# Substitutions in an antibody Fv directed at SlyX

The target is the SlyX protein from Rhodobacterales: MPKYNETFELSVEDVDLIETALRQTKSELAGQMVEQDEVDEEVDQSVRQIHDLLGRLHNQKVFYRPHQQPYIGG

The starting Fv, with heavy (HC) and light (LC) chains each numbered sequentially: VH: EVKLVESGGGLVQPGGSLRLSCATSGFTFKSSAMAWVRQPPGKALEWLAFIRHKSRGYTTDYSASVKGRFTISRDNSQSILYLQMNTLRAEDSATYYCARVFEVAMLFRYWGQGTLVTVSA VL: QVLMTQTPLSLPVSLGDQASISCRSSQSLVDDAGDTYLEWYLQKPGQSPKLLIYKVSNRASGVPDRFSGSGSGTDFTLKISRVEAEDLGVYYCFQGTHLPYTFGGGTKLEIK

Co-folded model of the target and the binder:
Amino acid sequence: MPKYNETFELSVEDVDLIETALRQTKSELAGQMVEQDEVDEEVDQSVRQIHDLLGRLHNQKVFYRPHQQPYIGG
Amino acid sequence: EVKLVESGGGLVQPGGSLRLSCATSGFTFKSSAMAWVRQPPGKALEWLAFIRHKSRGYTTDYSASVKGRFTISRDNSQSILYLQMNTLRAEDSATYYCARVFEVAMLFRYWGQGTLVTVSA
Amino acid sequence: QVLMTQTPLSLPVSLGDQASISCRSSQSLVDDAGDTYLEWYLQKPGQSPKLLIYKVSNRASGVPDRFSGSGSGTDFTLKISRVEAEDLGVYYCFQGTHLPYTFGGGTKLEIK
């Protein structure tokens, strides 16, 4: 039975890029709902998932620094 | 057109109770977070309570000034927001506004015209 | 609880002047996801508040270009490039980053 990798290896620089893209996407989706005066529940859920992921990425980056200086992306 | 209309304000004695209502129309109420904000005469705005929408399980948060005394709730079938106010004090005298919240940006997009609550002996 | 300090408390202007209102928070308004939930509201006499600016610098629909917001962290500014009579009223900043959510004390924009 083949095994699949269940983890990914990412550098801090890769995570910074992912965070930048996620923030841009989140900002665009949130802005669309505000400007259109409309709450689309699927879009709202995606914005929340992105928000939660950004928080987890930030917290993990701070914890990942093995030599005591937290990195705060953004 | 989005409309928010508060009612239920009036004169009440200290220790009394009131229930405020906010009738809404022109938007999908059950998909919108909602809030109550008050303003004592001549003073600044004060956020009181927040109730989330369907995808967040209708959870609530309160300011310290009203927690334990006030309860925010919603009737999604009638599109009405409520604020149950118990153990009222003189410092609760204010105009009470309901507001439609866009939680994705934590903003109050639409406000009602307010209902006046006066707590005095 | 985040304290929001607005200055000045009263801002007398002549029509056509530029106006600048400051809002300072007691702690950073940047959350773990990198968002800053700082808004500006205008309350005209006898009216409910109305949203002007959200997330520091985004104008709400229908808000004129003469309004602009800026700032970061703990220091934020609302500028009105050419004050008109319809701009008079009380301006409030608001933070939606940290529970409990808080408003500033207000800045009254009035004619000299």
């Amino acid at each position: 039975m083949p095994k699949y990798n269940e983890t990914f290896e990412l550098s801090v620089e890769d995570v910074d890029l992912i965070e930048t893209a996620l923030r841009q996407t989140k900002s665009e989706l949130a802005g669309q709902m505000v400007e259109q005066d409309e709450v689309d529940e699927e879009v709202d859920q995606s914005v929340r998932q992105i928000h939660d992921l950004l928080g987890r990425l930030h917290n993990q980056k701070v914890f990942y620094r093995p030599h005591q200086q937290p990195y705060i992306g953004g | 057109e989005v409309k928010l209309v508060e009612s239920g304000g009036g004169l009440v004695q200290p220790g009394g109770s009131l229930r405020l209502s906010c009738a809404t129309s022109g938007f999908t109420f059950k998909s919108s977070a909602m809030a109550w904000v008050r303003q004592p005469p001549g003073k600044a705005l004060e956020w009181l309570a927040f109730i989330r929408h369907k995808s967040r399980g209708y959870t609530t948060d309160y300011s310290a000034s009203v927690k334990g005394r006030f309860t925010i709730s919603r009737d999604n079938s009638q599109s009405i927001l409520y604020l149950q106010m118990n153990t009222l004090r003189a410092e609760d005298s204010a105009t009470y506004y309901c507001a439609r919240v866009f939680e994705v940006a934590m903003l109050f997009r639409y406000w009602g015209q307010g209902t006046l609550v006066t707590v005095s002996a | 609880q985040v304290l929001m300090t607005q200055t000045p408390l009263s801002l007398p202007v002549s029509l056509g002047d530029q106006a600048s209102i400051s809002c300072r928070s007691s702690q950073s308004l940047v959350d773990d996801a990198g968002d800053t939930y700082l808004e500006w509201y205008l309350q005209k006499p006898g009216q409910s508040p109305k949203l002007l600016i959200y997330k520091v610098s985004n104008r709400a629909s229908g808000v004129p270009d003469r309004f602009s917001g800026s700032g970061s962290g703990t220091d934020f500014t609302l500028k009105i490039s050419r004050v008109e009579a319809e701009d008079l009223g009380v301006y409030y900043c608001f933070q939606g980053t940290h529970l409990p959510y808080t408003f500033g004390g207000g800045t009254k924009l009035e004619i000299k």

All structures here are predicted, and every statement about binding is inferred from them rather than measured.

## The HC CDR2 loop and the interface margins

Round 1 introduces HC Ser55Lys + LC Gly34Asn + LC Tyr54Val, and the variant is far inferior to the starting design by the score. HC Ser55 originally grazes target Glu41, Asp44 and Gln45, and LC Gly34 just reaches target Arg23, whereas the framework residue LC Tyr54 rests against target Val34. The variant cannot be placed reliably on the target, so its contacts are unknown. Loss of the aromatic ring is a plausible cause, but it cannot be separated from the other changes.

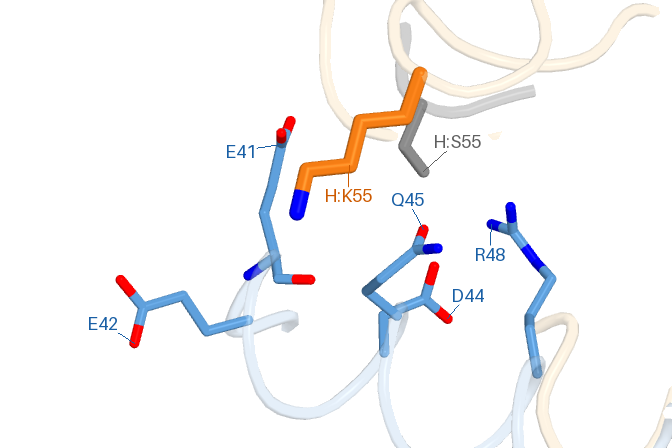
HC Ser55Lys, overlaid on the earlier pose near target Glu41, Glu42, Asp44, Gln45 and Arg48, with the old side chain gray, the new one orange and target residues blue. Only one of the repeated predictions is pictured each time, with dashes for its possible hydrogen bonds; the description keeps to bonds found in a majority of the models.

In round 2, HC Ser32Gly + HC Ser55Ala + HC Arg56Thr is predicted to weaken binding. Both serines make only marginal contact, HC Ser32 with target Val39, while HC Arg56 lies against target Arg48 despite their shared positive charge. Any benefit from removing that repulsion is not apparent, and the variant has no dependable pose to show why.

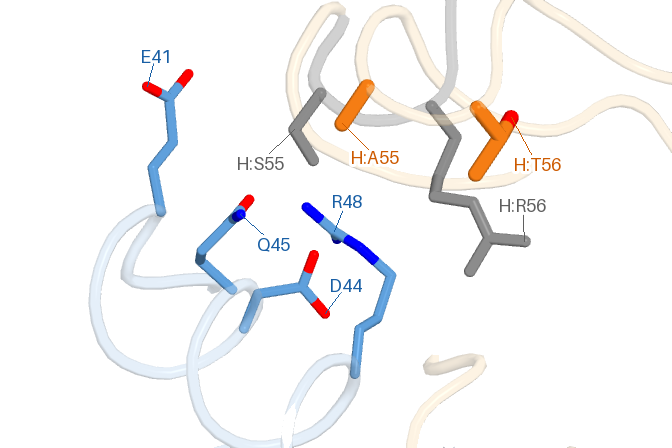
HC Ser55Ala + HC Arg56Thr beside target Glu41, Asp44, Gln45 and Arg48.

Round 3 tests HC Arg100Ser alone, which proves inferior by the score. This CDR3 arginine sits at the edge of the target loop formed by Asp37, Glu38 and Val39. The serine variant's placement is uncertain, but a long, positive side chain may suit this acidic loop even without close contact.

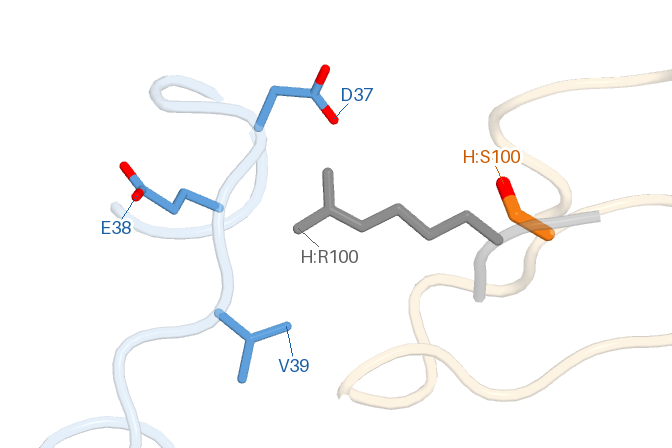
HC Arg100Ser with target Asp37, Glu38 and Val39.

HC Arg56Tyr + HC Leu107Ala + LC Ser61Pro, in round 4, is expected to weaken binding. The set replaces the partner of target Arg48, shortens a CDR3 leucine that covers target Val34, and puts proline at an LC CDR2 position with no stable contact. Reduced hydrophobic burial could contribute, although no clear binding geometry emerges.

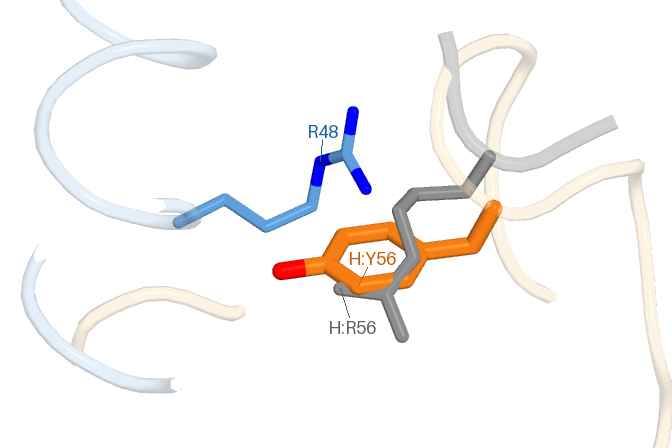
HC Arg56Tyr next to target Arg48.

Round 5 pairs HC Arg56Trp + LC Asp32Thr, and the result is inferior by the score. A bulky indole replaces the arginine beside target Arg48, and a neutral, branched residue replaces the CDR1 aspartate that leans on target His58. Without a trustworthy model of the complex, the contacts cannot explain the decline.

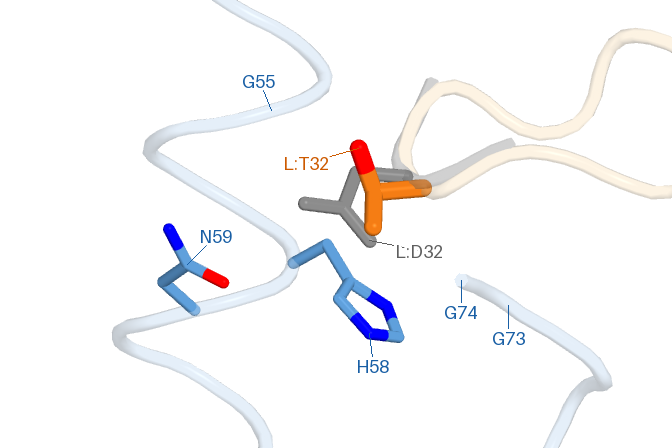
LC Asp32Thr with target Gly55, His58, Asn59, Gly73 and Gly74.

In round 6, HC Arg56Leu by itself is predicted to weaken binding. Leucine removes the like charge beside target Arg48, yet this variant also lacks a well-defined pose. Arginine's long chain and flat guanidinium group may offer packing that outweighs the repulsion. The starting Fv remains the best design so far.

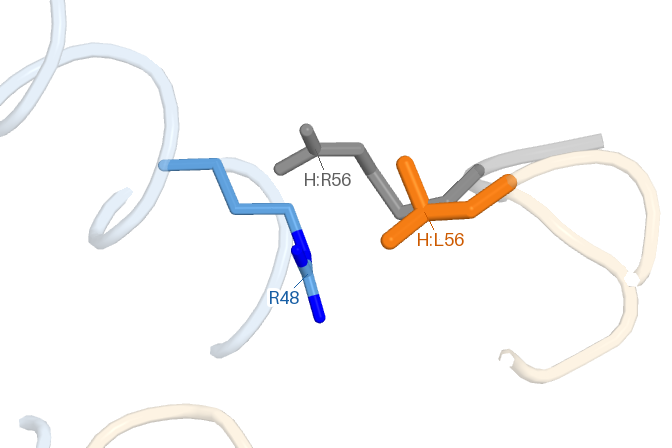
HC Arg56Leu next to target Arg48.

Round 7 makes the substitution HC His53Gln, which is superior by the score and is carried forward. Both histidine and glutamine hydrogen-bond to target Asp44, so the contacts alone do not account for the gain. The more flexible amide may meet the carboxylate at a better angle.

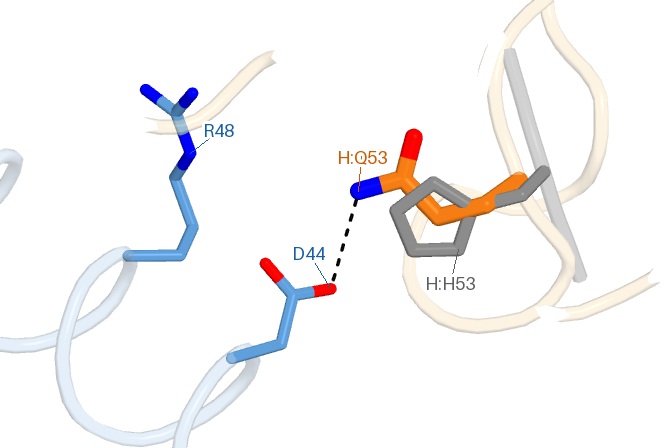
HC His53Gln with target Asp44 and Arg48.

With HC Ser31Gly + HC Gln53Tyr, round 8 is inferior by the score to the round 7 design. Tyrosine preserves the hydrogen bond to target Asp44, but glycine gives up the contact that HC Ser31, in CDR1, makes with target Val39. Either that loss or the bulkier ring at HC position 53 could be responsible.

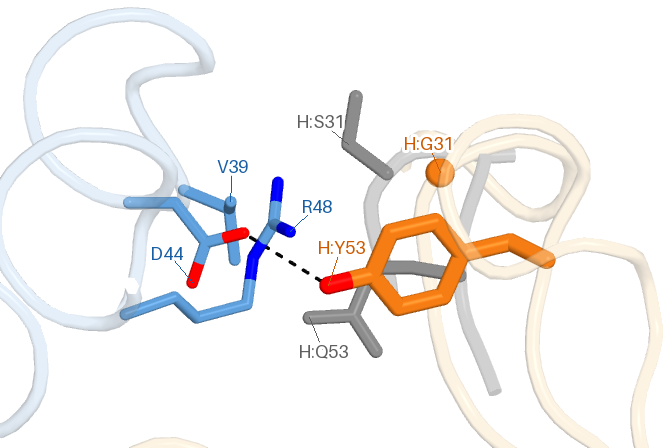
HC Ser31Gly + HC Gln53Tyr with target Val39, Asp44 and Arg48.

Round 9 combines HC Ser55Met + LC Asp32Glu, a pair predicted to strengthen binding. Methionine trades the serine's hydrogen bond to target Asp44 for packing against target Asp44 and Gln45, a reminder that polar residues also offer carbon surface to a flexible nonpolar chain. The glutamate keeps the contact with target His58, and the close approach of LC Lys55 to the like-charged target Lys26 disappears. Neither substitution can be credited alone, and both join HC Gln53 in the best design so far.

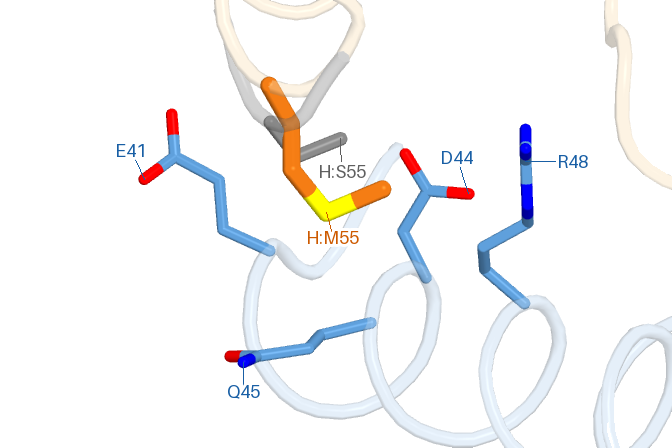
HC Ser55Met beside target Glu41, Asp44, Gln45 and Arg48.

## The HC CDR3 center and the CDR1 loops

In round 10, HC Val104Leu + LC Tyr54Leu is inferior by the score. HC Val104 fits a hydrophobic patch made of target Ala30, Met33 and Val47. The longer leucine lies instead against target Val47, Arg48 and His51, while LC Leu54 loses the tyrosine's contact with target Val34. Elsewhere, HC Glu103 gains a salt bridge to target Arg48, HC Arg100 bonds to the backbone of target Asp37, and HC Met55 reaches target Glu41. These additions apparently do not repay the lost nonpolar packing.

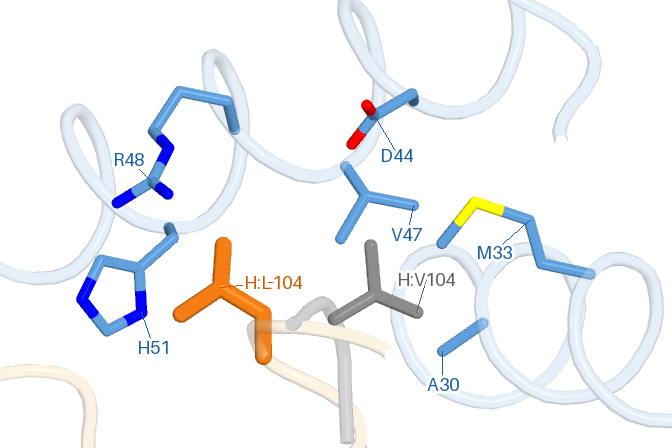
HC Val104Leu among target Ala30, Met33, Asp44, Val47, Arg48 and His51.

Round 11 brings HC Ser31Lys + HC Lys54Arg + LC Ala33Val, which together are predicted to strengthen binding. HC Lys54 has no lasting contact, whereas arginine forms a salt bridge with target Glu41. HC Lys31 gives up the serine's hydrogen bond to that glutamate but lies along both it and target Val39, and HC Met55 also closes on target Glu41. LC Val33 keeps the backbone hydrogen bond to target Arg23 and presents a larger nonpolar group to target His51 and Leu54.

Added positive charge around the glutamate and fuller hydrophobic packing may both help, even though HC Glu103 now sits near the like-charged target Asp44. All three substitutions enter the best design so far.

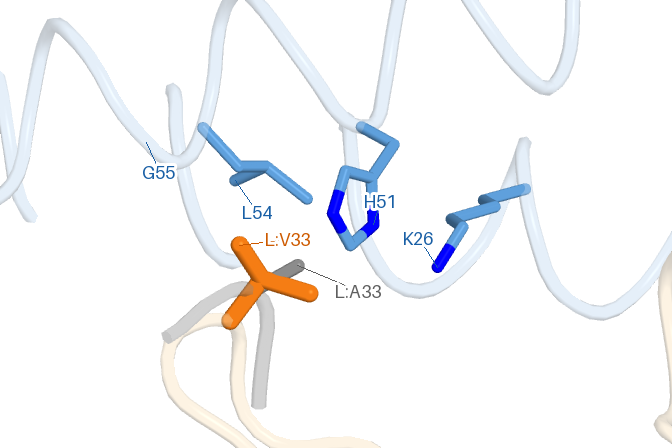
LC Ala33Val with target Lys26, His51, Leu54 and Gly55.

## The LC face and the target's acidic loop

HC Arg56Ile + HC Tyr110Val + LC Tyr54Thr, in round 12, is far inferior by the score. Isoleucine still touches target Arg48, without the repulsion. However, HC Val110 loses the tyrosine's hydrogen bond and packing with target Asp37, and LC Thr54 retains contact with target Val34 but not the hydrogen bond that LC Tyr54 now makes to target Glu35.

The Fv shifts, breaking the salt bridge from HC Arg100 to target Asp37 and separating HC Lys31 from target Val39 and HC Phe102 from target Val34. New bonds from HC Arg109 to the backbone of target Met33 and Gln36 do not compensate. One or both tyrosines may help to set the orientation.

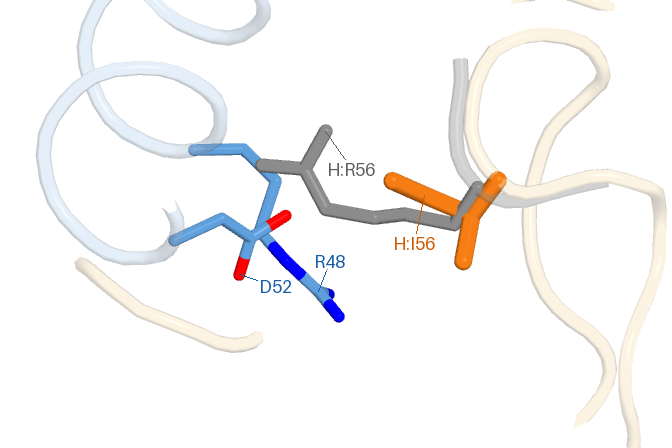
HC Arg56Ile near target Arg48 and Asp52, with the earlier binder overlaid on the new pose.

Round 13 tests HC Arg100Asn + LC Asp35Tyr, predicted to weaken binding greatly. Two salt bridges vanish at once, from HC Arg100 to target Asp37 and from LC Asp35 to target Lys26. The asparagine makes no stable contact, and the tyrosine merely rests on target Lys26 and Ser27. HC Arg109 takes over the pairing with target Asp37 and LC Lys55 bonds to target Ser27, but the outcome suggests that at least one of the original charge pairs is hard to replace.

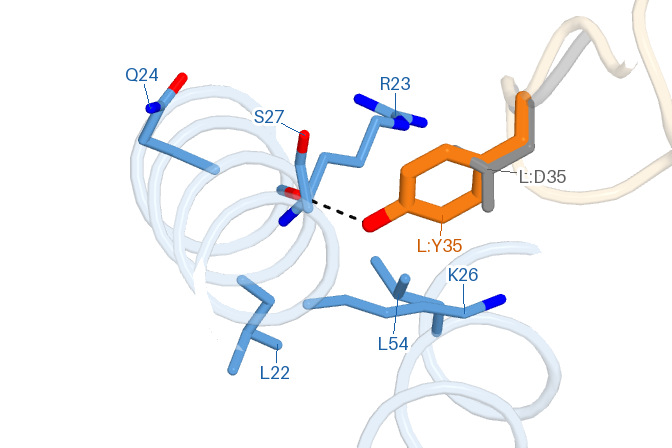
LC Asp35Tyr with target Leu22, Arg23, Gln24, Lys26, Ser27 and Leu54.

In round 14, HC Lys31Leu + LC Val33Glu + LC Ser61Lys gives a variant that is inferior by the score. Leucine keeps the packing against target Val39 and Glu41, and LC position 61 only brushes target Glu35 with either residue. LC Glu33 retains the valine's contacts and adds a salt bridge to target Lys26 and a hydrogen bond to target His51, while HC Arg109 pairs with target Asp37. The contacts therefore do not explain the result. Possible costs are stripping water from a carboxylate beside target Leu54 and removing a positive charge near target Glu41.

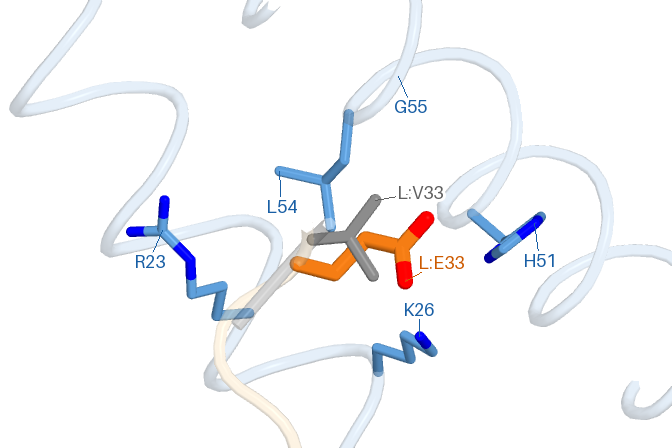
LC Val33Glu among target Arg23, Lys26, His51, Leu54 and Gly55.

LC Tyr54Ala, the sole substitution of round 15, is expected to weaken binding sharply. Alanine still meets target Val34 but cannot hydrogen-bond through its side chain to target Glu35, and the Fv moves. HC Lys31 leaves target Val39, HC Met55 leaves target Glu41, and HC Arg100 loses its salt bridge with target Asp37. Bonds from HC Arg109 and HC Tyr110 to the target backbone, and contact between LC Asn58 and target Val34, are insufficient replacements. Because the change is isolated, it supports the inference that this framework tyrosine positions both chains.

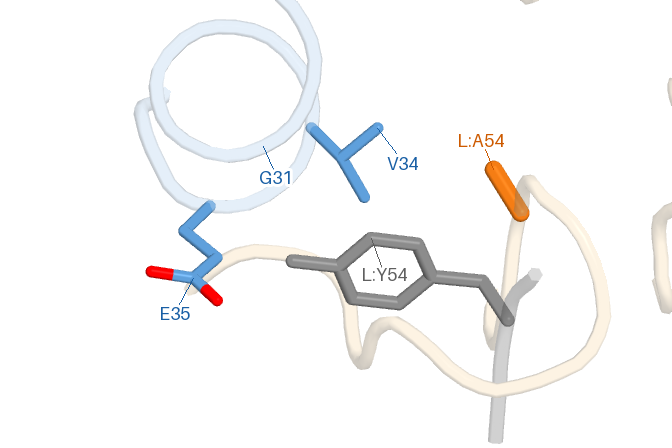
LC Tyr54Ala with target Gly31, Val34 and Glu35.

## The whole interface

The best design overall is that of round 11, carrying HC Ser31Lys + HC His53Gln + HC Lys54Arg + HC Ser55Met + LC Asp32Glu + LC Ala33Val. It is far superior to the start by the score, and its interface is predicted with moderate confidence.

Its sequence is: VH: EVKLVESGGGLVQPGGSLRLSCATSGFTFKKSAMAWVRQPPGKALEWLAFIRQRMRGYTTDYSASVKGRFTISRDNSQSILYLQMNTLRAEDSATYYCARVFEVAMLFRYWGQGTLVTVSA VL: QVLMTQTPLSLPVSLGDQASISCRSSQSLVDEVGDTYLEWYLQKPGQSPKLLIYKVSNRASGVPDRFSGSGSGTDFTLKISRVEAEDLGVYYCFQGTHLPYTFGGGTKLEIK

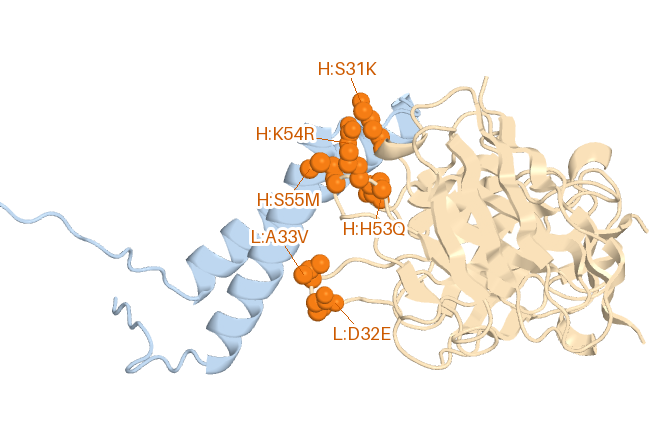
The final complex, with the target pale blue, the binder pale orange and side chains that differ from the start as orange spheres.

The predictions favor a hydrophobic center in which HC Phe102, Val104 and Leu107 cover target Ala30, Met33, Val34 and Val47, with LC Tyr54 supplying both a ring for target Val34 and a hydroxyl for target Glu35. On the acidic side, they favor positive charges and hydrogen-bond donors: HC Arg100 and Tyr110 at target Asp37, HC Lys31 and Arg54 at target Glu41, and HC Gln53 at target Asp44, with HC Met55 packed alongside. On the other side, LC Asp35 and Tyr37 engage target Lys26, LC Glu32 hydrogen-bonds to target His51, and the nonpolar LC Val33 covers target His51 and Leu54.

Single substitutions support HC Gln53, HC Arg56, HC Arg100 and LC Tyr54, while the other preferences rest on combined changes or modelled contacts. The predictions argue against shrinking LC Tyr54, neutralizing HC Arg100, or replacing HC Arg56 merely because it faces another arginine. They also caution against exchanging a close nonpolar fit for additional polar contacts.